Biochemist: The target is the bacterial chemotaxis protein CheY: MTKILVIDDDSQILEMVTEFLADAGYEVFGASDGDKGVELFREKSPDLVITDIIMPGKEGIGTLMDIKNQAPDVKAIAISGGGRVVRASDALKDASFFGAEEIIEKPFSCDNLLETVKKVLGESNKS

Our starting design is a 64-residue minibinder: SLHKYSALAIRMLRIYKEYLRRKRAGEGLSVAGLTAVEIEKMKEHLKEVYGLTDEEFYRDVEEV

A model of the two together, with the target as the first chain:
């Protein structure tokens, strides 16, 4: 079973994403901050990390870099508070500097989240 | 001005601004969990993605 770690200090988002992805058939672990996220990553060895990169406390950026340094092959999706009119390619390049494969801007739908998760995991198959 | 930047790029500029403040103050240079080396690579990344000269980069760092 594919393991997903979700890191977000907003408890409503953490609960919503955790429940939605669990219902979609993933094993999901939630952390409310970056330090807990790194600890849980070491314990569970997830296949995918979804993290808010603008968290207070241990910065989401630092958290993502720590995780990618430990496990360079782990997949990562960054969640960002939305910018205004910017090119999507620039936003993704900025996220990829820190090791994210995709970026999701708030506000997002659960369907958009699941589509992105499947894309990153290589499960986005129509055949 | 700063409108061209993604939200993450704005955060990167703020990290660099704090890094410069610490450097001038003789403090520890790690900011947001990044080493000084990583922060300087972050500057080069922003210059490349957004097509900046050093002058434009430092101007935008001060404006954030």
């Amino acid at each position: 079973m594919t393991k997903i770690l979700v890191i977000d200090d907003d408890s409503q988002i953490l609960e919503m994403v955790t429940e939605f992805l669990a219902d979609a058939g993933y094993e999901v672990f939630g952390a409310s901050d970056g330090d807990k996220g790194v600890e849980l990553f070491r314990e569970k060895s997830p296949d995918l990390v979804i993290t808010d990169i603008i968290m207070p406390g241990k910065e989401g950026i630092g958290t993502l870099m720590d995780i990618k340094n430990q496990a360079p092959d782990v997949k990562a999706i960054a969640i960002s508070g939305g910018g205004r009119v910017v090119r999507a390619s620039d936003a993704l390049k900025d996220a990829s500097f820190f090791g994210a494969e995709e970026i999701i801007e708030k506000p997002f739908s659960c369907d958009n989240l699941l589509e992105t998760v499947k894309k990153v995991l290589g499960e986005s198959n129509k055949s | 001005s700063l409108h061209k930047y993604s939200a993450l790029a704005i955060r990167m500029l703020r990290i660099y601004k704090e890094y410069l403040r610490r450097k001038r103050a003789g403090e520890g240079l790690s900011v947001a969990g990044l080493t000084a080396v990583e922060i300087e690579k972050m500057k080069e990344h922003l210059k490349e993605v957004y097509g900046l000269t050093d002058e434009e980069f430092y101007r935008d760092v001060e404006e954030v």

How does it sit?

Structural biologist: Its first helix puts Leu8 against CheY's Ile53, Ile61, Asp94, Ala95 and Phe98, with Met12 alongside. Its second helix runs across the target's Met65, Phe97, Lys93 and Asp90. The binder's Ser6, His45 and Tyr50 all hydrogen-bond to CheY's Asp94. All structures and binding outcomes here are computational estimates, and none has been measured.

Biochemist: The first mutant changes the binder's histidine 45 to phenylalanine. Besides bonding to Asp94, the histidine rests on CheY's Lys93 and Phe97.

Structural biologist: That is computed to be strongly unfavorable, and the binder can no longer be placed reliably. Phenylalanine offers a ring but no hydrogen-bond donor, so it probably leaves Asp94 short of a partner.

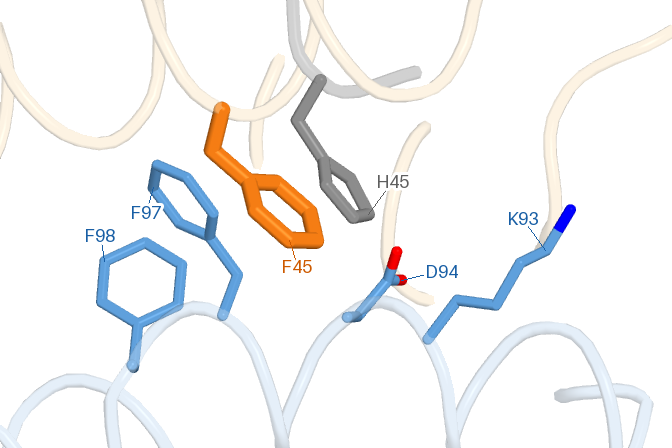
Histidine 45 to phenylalanine near CheY's Lys93, Asp94, Phe97 and Phe98, with the old side chain gray, the new one orange and target residues blue. Each close-up shows one of several predicted models, with close polar atoms joined by dashes; the discussion ignores those that don't recur across predictions.

Biochemist: What about lysine 41 to isoleucine, in the second helix? The lysine lies against the target's Phe97.

Structural biologist: The mutation is computed to be unfavorable. Isoleucine still meets Phe97, but the binder's Glu38 loses contact with CheY's Met65. A flexible, positively charged chain may suit that aromatic ring better than a branched hydrocarbon.

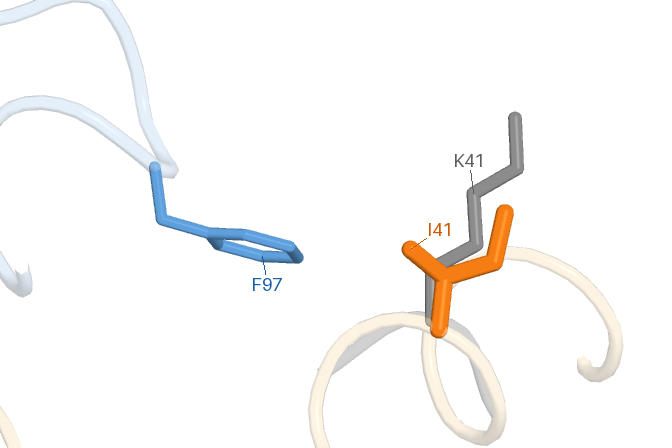
Lysine 41 to isoleucine beside CheY's Phe97.

Biochemist: And alanine 7 to threonine, in the first helix? The alanine only grazes CheY's Ser80 and Gly82.

Structural biologist: It is computed to be about neutral. Threonine reaches the target's Ile54, but the added contact brings no clear benefit, so the parent sequence stays.

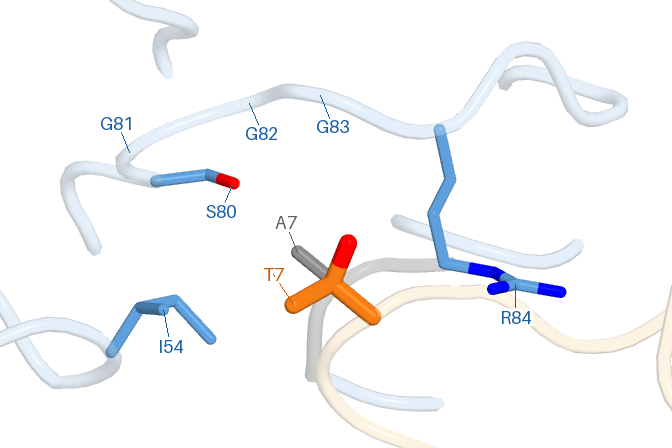
Alanine 7 to threonine near CheY's Ile54 and Ser80 through Arg84.

Biochemist: Now take alanine 9 to lysine, arginine 11 to asparagine and alanine 32 to histidine together. Ala9 brushes CheY's Asp94, Arg11 forms a salt bridge with its Glu59, and Ala32, in the loop between the helices, also touches Glu59.

Structural biologist: The combination is computed to be highly unfavorable, with no dependable binding arrangement. Replacing small alanines with larger residues could cause crowding, and asparagine cannot form a salt bridge, but these effects can't be separated.

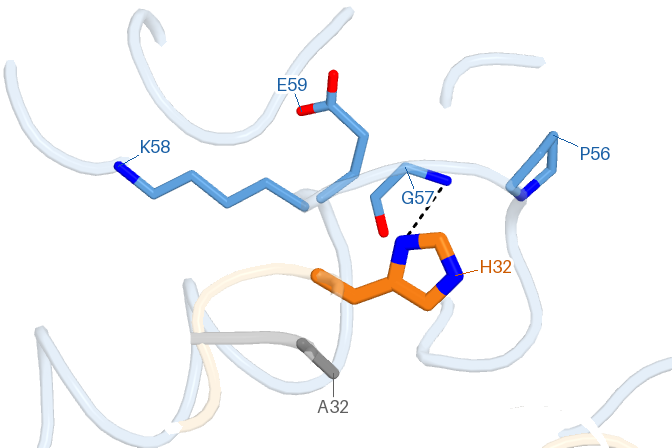
Alanine 32 to histidine beside CheY's Pro56, Gly57, Lys58 and Glu59.

Biochemist: Another mutant combines histidine 3 to asparagine, glutamate 38 to aspartate and leucine 46 to phenylalanine. His3 skims the target's Arg84, Val85 and Val86, Glu38 leans on its Met65, and Leu46 hardly reaches its Asp94.

Structural biologist: This set is computed to be unfavorable. Asn3 stays peripheral, Phe46 makes no lasting contact, and the shorter Asp38 only brushes Met65 and Phe97. Some contacts appear elsewhere, but the binder's Ser6 loses both CheY's Ala91 and its hydrogen bond to Asp94. Those losses may outweigh the gains, though no single mutation can be blamed.

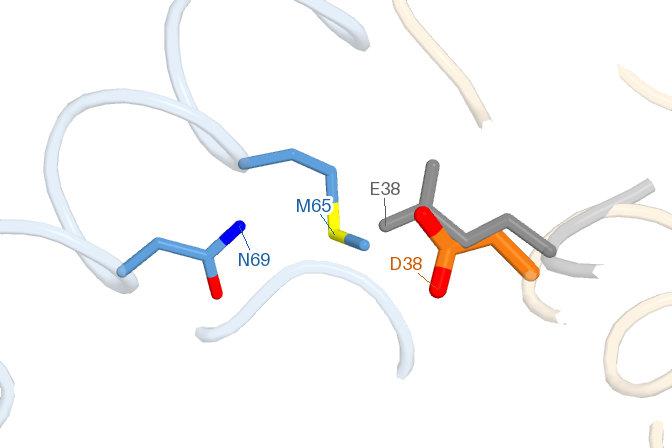
Glutamate 38 to aspartate near CheY's Met65 and Asn69.

Biochemist: What happens with leucine 8 to isoleucine? That leucine sits among the target's Ile53, Ile61, Asp94, Ala95 and Phe98.

Structural biologist: The swap is computed to be favorable, and this mutant becomes the parent sequence. Isoleucine gives up Ile61, keeps the other neighbors and reaches CheY's Ile103. The two side chains are equally large and both hydrophobic, so the gain probably comes from shape, with the branch nearer the backbone fitting this pocket better.

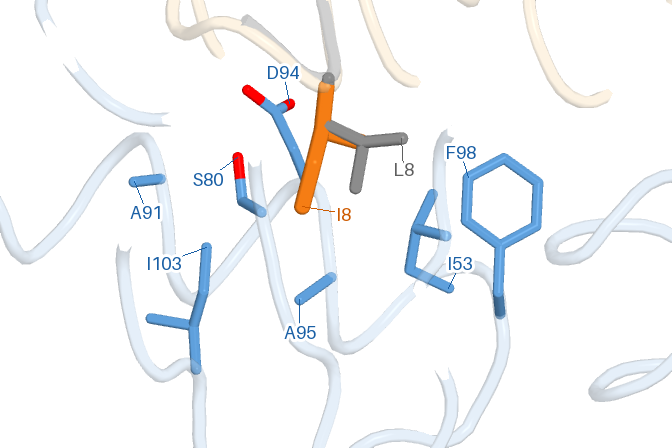
Leucine 8 to isoleucine among CheY's Ile53, Ser80, Ala91, Asp94, Ala95, Phe98 and Ile103.

Biochemist: In the second helix, consider glutamate 38 to leucine, leucine 46 to alanine and valine 49 to alanine. Glu38 contacts CheY's Met65, Leu46 grazes its Asp94, and Val49 covers its Asp90 and Lys93.

Structural biologist: Together they are computed to be very unfavorable, and the binder's position becomes uncertain. The alanines remove bulk that may support the interface or the binder's own fold, while leucine removes a charge. Any of these could matter.

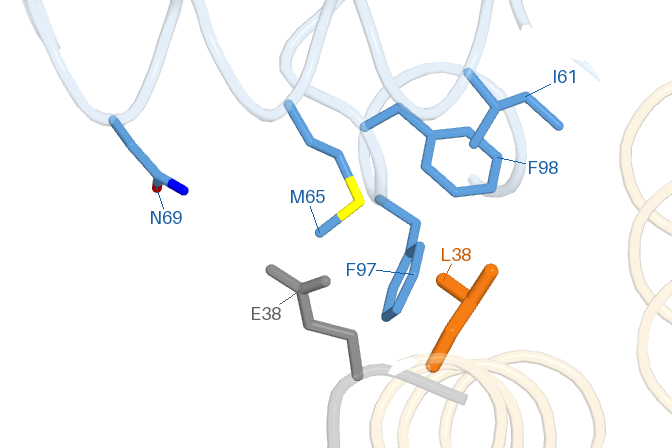
Glutamate 38 to leucine, overlaid on the parent's pose, near CheY's Ile61, Met65, Asn69, Phe97 and Phe98.

Biochemist: How about alanine 7 to asparagine, isoleucine 8 to valine and leucine 34 to proline? Ala7 lightly touches the target's Ile54, Ser80, Gly82 and Arg84. Ile8 fills the pocket, and Leu34, in the connecting loop, rests on CheY's Ile61 and Met65.

Structural biologist: That mutant is computed to be unfavorable by a wide margin. Asn7 bonds to the backbone of CheY's Gly81 and meets Arg84, but Val8 loses Ala95 and Ile103, and Pro34 trades its partners for Gly62. The binder's Val49 also leaves Asp90 and Lys93. Thinner hydrophobic packing is a plausible cause, though its source isn't isolated.

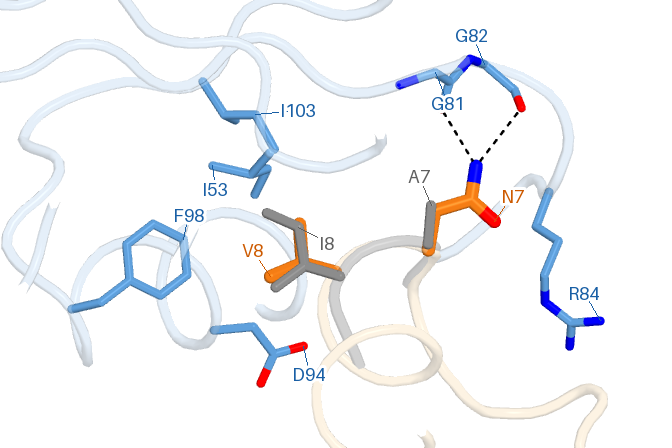
Isoleucine 8 to valine and alanine 7 to asparagine near CheY's Ile53, Gly81, Arg84, Asp94, Phe98 and Ile103.

Biochemist: In the first helix we have alanine 9 to glycine, isoleucine 15 to threonine and lysine 23 to arginine. Ala9 just brushes CheY's Asp94, Ile15 brushes its Ile61, and Lys23 has no consistent target contact.

Structural biologist: The trio is computed to be favorable, and all three enter the parent sequence. Their own contacts hardly change. Elsewhere, Ile8 gains the target's Ser80, Leu34 gains its Phe98, and Ala32 forms a backbone hydrogen bond with its Gly62. Smaller side chains may let the binder settle differently, but no one mutation earns the credit.

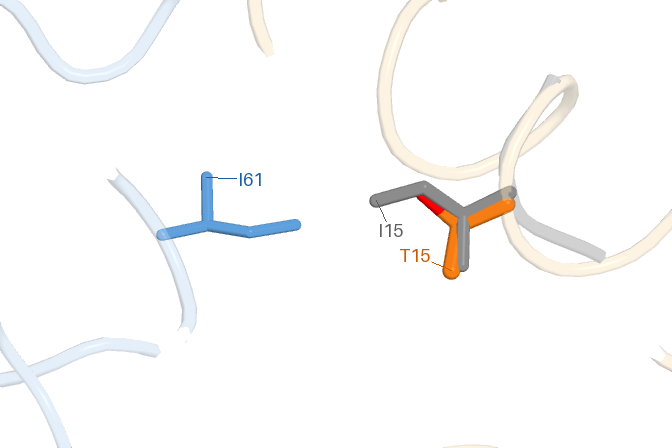
Isoleucine 15 to threonine beside CheY's Ile61.

Biochemist: And isoleucine 8 to lysine? Ile8 now contacts the target's Ile53, Ile54, Ser80, Asp94, Ala95 and Phe98.

Structural biologist: Lysine there is computed to be severely unfavorable, leaving no convincing placement. Although Asp94 is close, the pocket is mostly nonpolar, and burying a charge in it is probably costly.

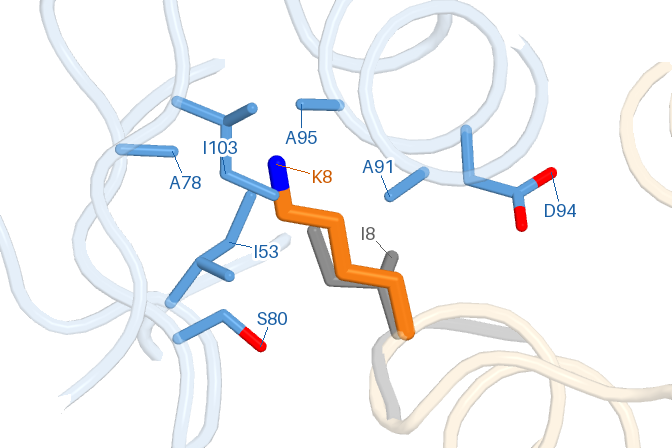
Isoleucine 8 to lysine, overlaid on the parent's pose, near CheY's Ile53, Ser80, Asp94, Ala95 and Ile103.

Biochemist: What about glutamate 38 to tryptophan alone? The glutamate still lies against CheY's Met65.

Structural biologist: The change is computed to be unfavorable. Tryptophan keeps Met65 and adds the target's Phe97, but the binder's Leu34 loses Phe98. The large ring may gain its contact at a neighbor's expense.

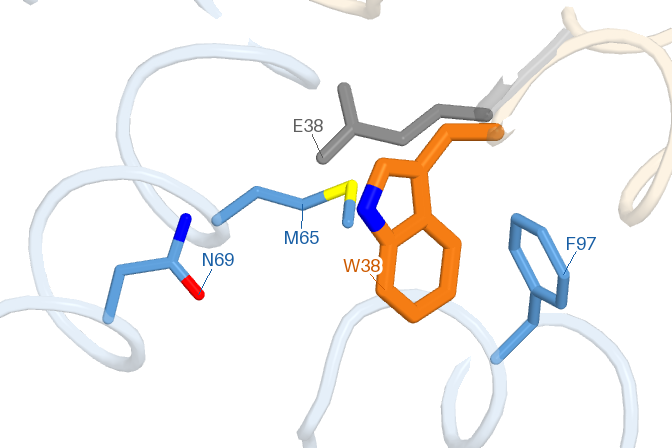
Glutamate 38 to tryptophan near CheY's Met65, Asn69 and Phe97.

Biochemist: Then tyrosine 50 to leucine, in the second helix. The tyrosine lies over CheY's Asp90 and Asp94 and hydrogen-bonds to the latter.

Structural biologist: It is computed to be strongly unfavorable, and no clear binding mode emerges. Leucine lacks both the ring and the hydroxyl. As at position 45, a purely nonpolar group seems a poor partner for Asp94.

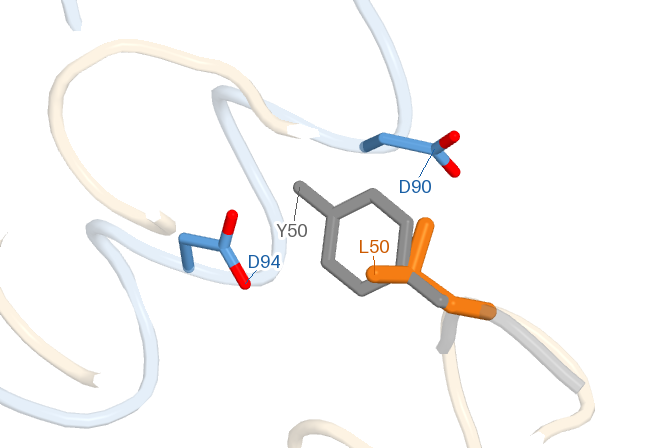
Tyrosine 50 to leucine, overlaid on the parent's pose, beside CheY's Asp90 and Asp94.

Biochemist: Take arginine 11 to glutamate. In the current parent, Arg11 hydrogen-bonds to the backbone of CheY's Ile54 and Met55 and rests on its Ile61.

Structural biologist: The charge reversal is computed to be favorable, so Glu11 joins the parent sequence. It gives up those backbone bonds and lies against Ile54 and Ile61, while the binder's Glu38 gains a hydrogen bond to CheY's Asn69. A shorter chain may seat more easily, but the contacts don't fully explain the gain, especially with the target's acidic Glu59 nearby.

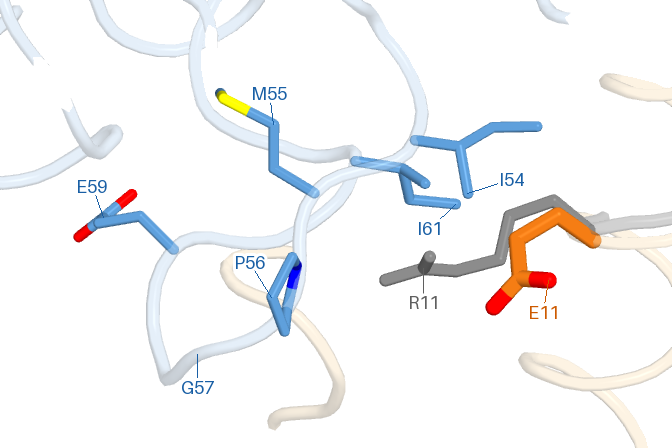
Arginine 11 to glutamate near CheY's Ile54, Met55, Pro56, Gly57, Glu59 and Ile61.

Biochemist: Now glycine 9 to glutamine, alanine 32 to arginine and leucine 34 to methionine. Gly9 grazes the target's Asp94, Ala32 has its backbone bond to Gly62, and Leu34 touches CheY's Ile61, Gly62 and Phe98.

Structural biologist: This combination is computed to be highly unfavorable. Gln9 bonds to Asp94, but the binder's Ser6 loses its own bond there and its contact with Ala91. Arg32 meets Met65 and loses the Gly62 bond, Met34 touches Met65 and Phe98, and Leu2 loses a backbone bond to CheY's Arg84. The longer side chains may together displace the binder.

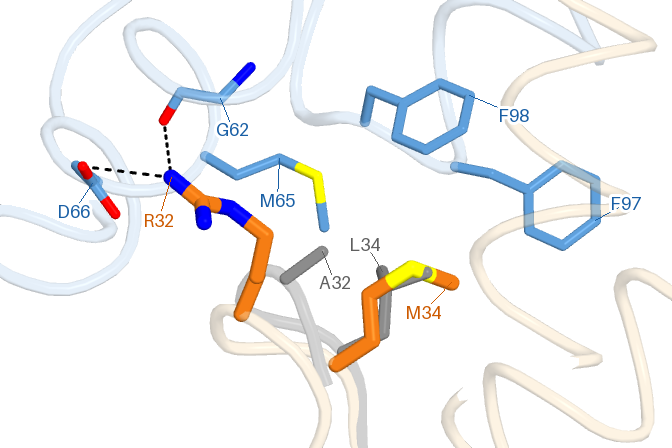
Leucine 34 to methionine and alanine 32 to arginine, with the old binder overlaid on the new pose, near CheY's Gly62, Met65, Asp66, Phe97 and Phe98.

Biochemist: How does lysine 41 to tyrosine fare? The lysine's partner remains the target's Phe97.

Structural biologist: Tyrosine is computed to be very unfavorable. It keeps Phe97, and the binder's Ala32 gains CheY's Ile61 while Glu11 loses it. Those small shifts don't account for so large an effect. Both tyrosine and isoleucine remove the positive charge, which may interact with the Phe97 ring.

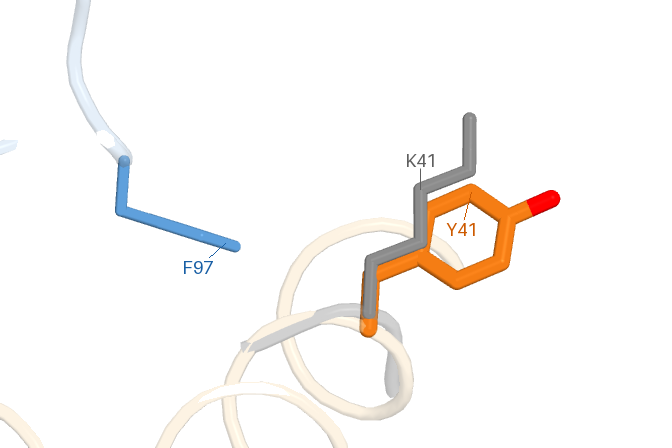
Lysine 41 to tyrosine beside CheY's Phe97.

Biochemist: Consider lysine 4 to leucine, isoleucine 8 to leucine and glutamate 38 to glutamine. Lys4 skims CheY's Val86, Ile8 occupies the pocket, and Glu38 touches the target's Met65 and bonds to its Asn69.

Structural biologist: The result is computed to be strongly unfavorable. Leu4 only grazes Val85, Leu8 exchanges Ser80 for Ile61, and Gln38 keeps Met65 without the Asn69 bond. The binder's Leu2 and Tyr5 lose their backbone bonds to CheY's Arg84, and Thr15 loses Ile61. This fits the earlier preference for isoleucine at position 8, although all three mutations could contribute.

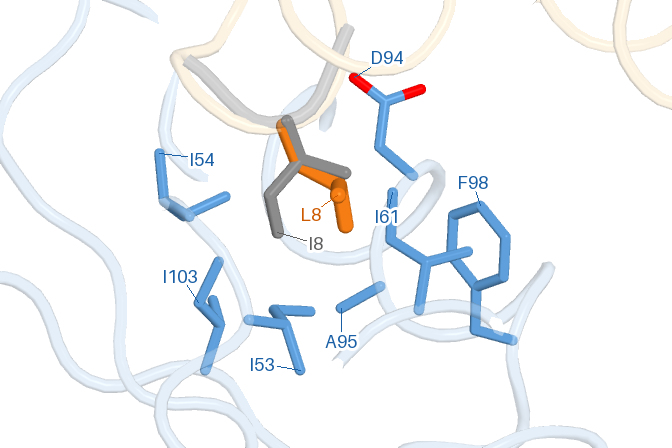
Isoleucine 8 to leucine among CheY's Ile53, Ile54, Ile61, Asp94, Ala95, Phe98 and Ile103.

Biochemist: Which design comes out best overall?

Structural biologist: The one carrying Ile8, Gly9, Glu11, Thr15 and Arg23. It is computed to be far more favorable than the start, with a confidently predicted interface: SLHKYSAIGIEMLRTYKEYLRRRRAGEGLSVAGLTAVEIEKMKEHLKEVYGLTDEEFYRDVEEV

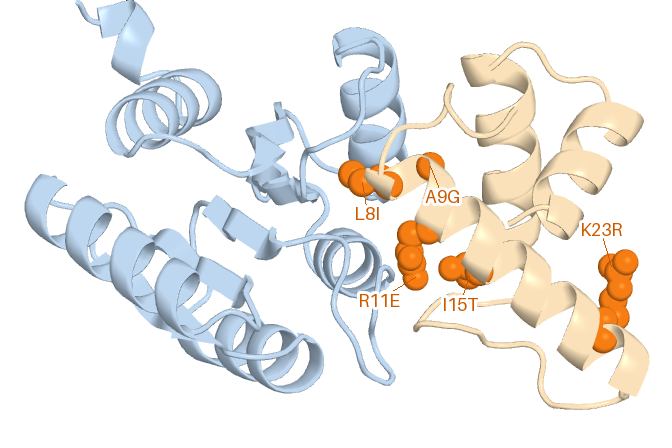
The whole final complex, with CheY pale blue, the binder pale orange and side chains that differ from the start as orange spheres.

Biochemist: So what does this target want from a binder?

Structural biologist: The predictions favor isoleucine at binder position 8, in the pocket around CheY's Ile53, Ala95 and Phe98, with Met12 and Leu34 also against Phe98. They favor hydrogen-bond donors around the target's Asp94, supplied by Ser6, His45 and Tyr50, and the binder's Lys41 against Phe97. Glutamate suits position 11, beside CheY's Ile54 and Ile61, and position 38, beside its Met65 and Asn69. Backbone bonds to the target's Arg84, Lys58 and Gly62 complete the modelled interface. Small residues at 9 and 32 look preferable, though that evidence comes only from combined mutations.

The predictions argue against a charge at 8, nonpolar replacements at 45 or 50, isoleucine or tyrosine at 41, and tryptophan at 38. An added contact is not enough if it costs the ones already there.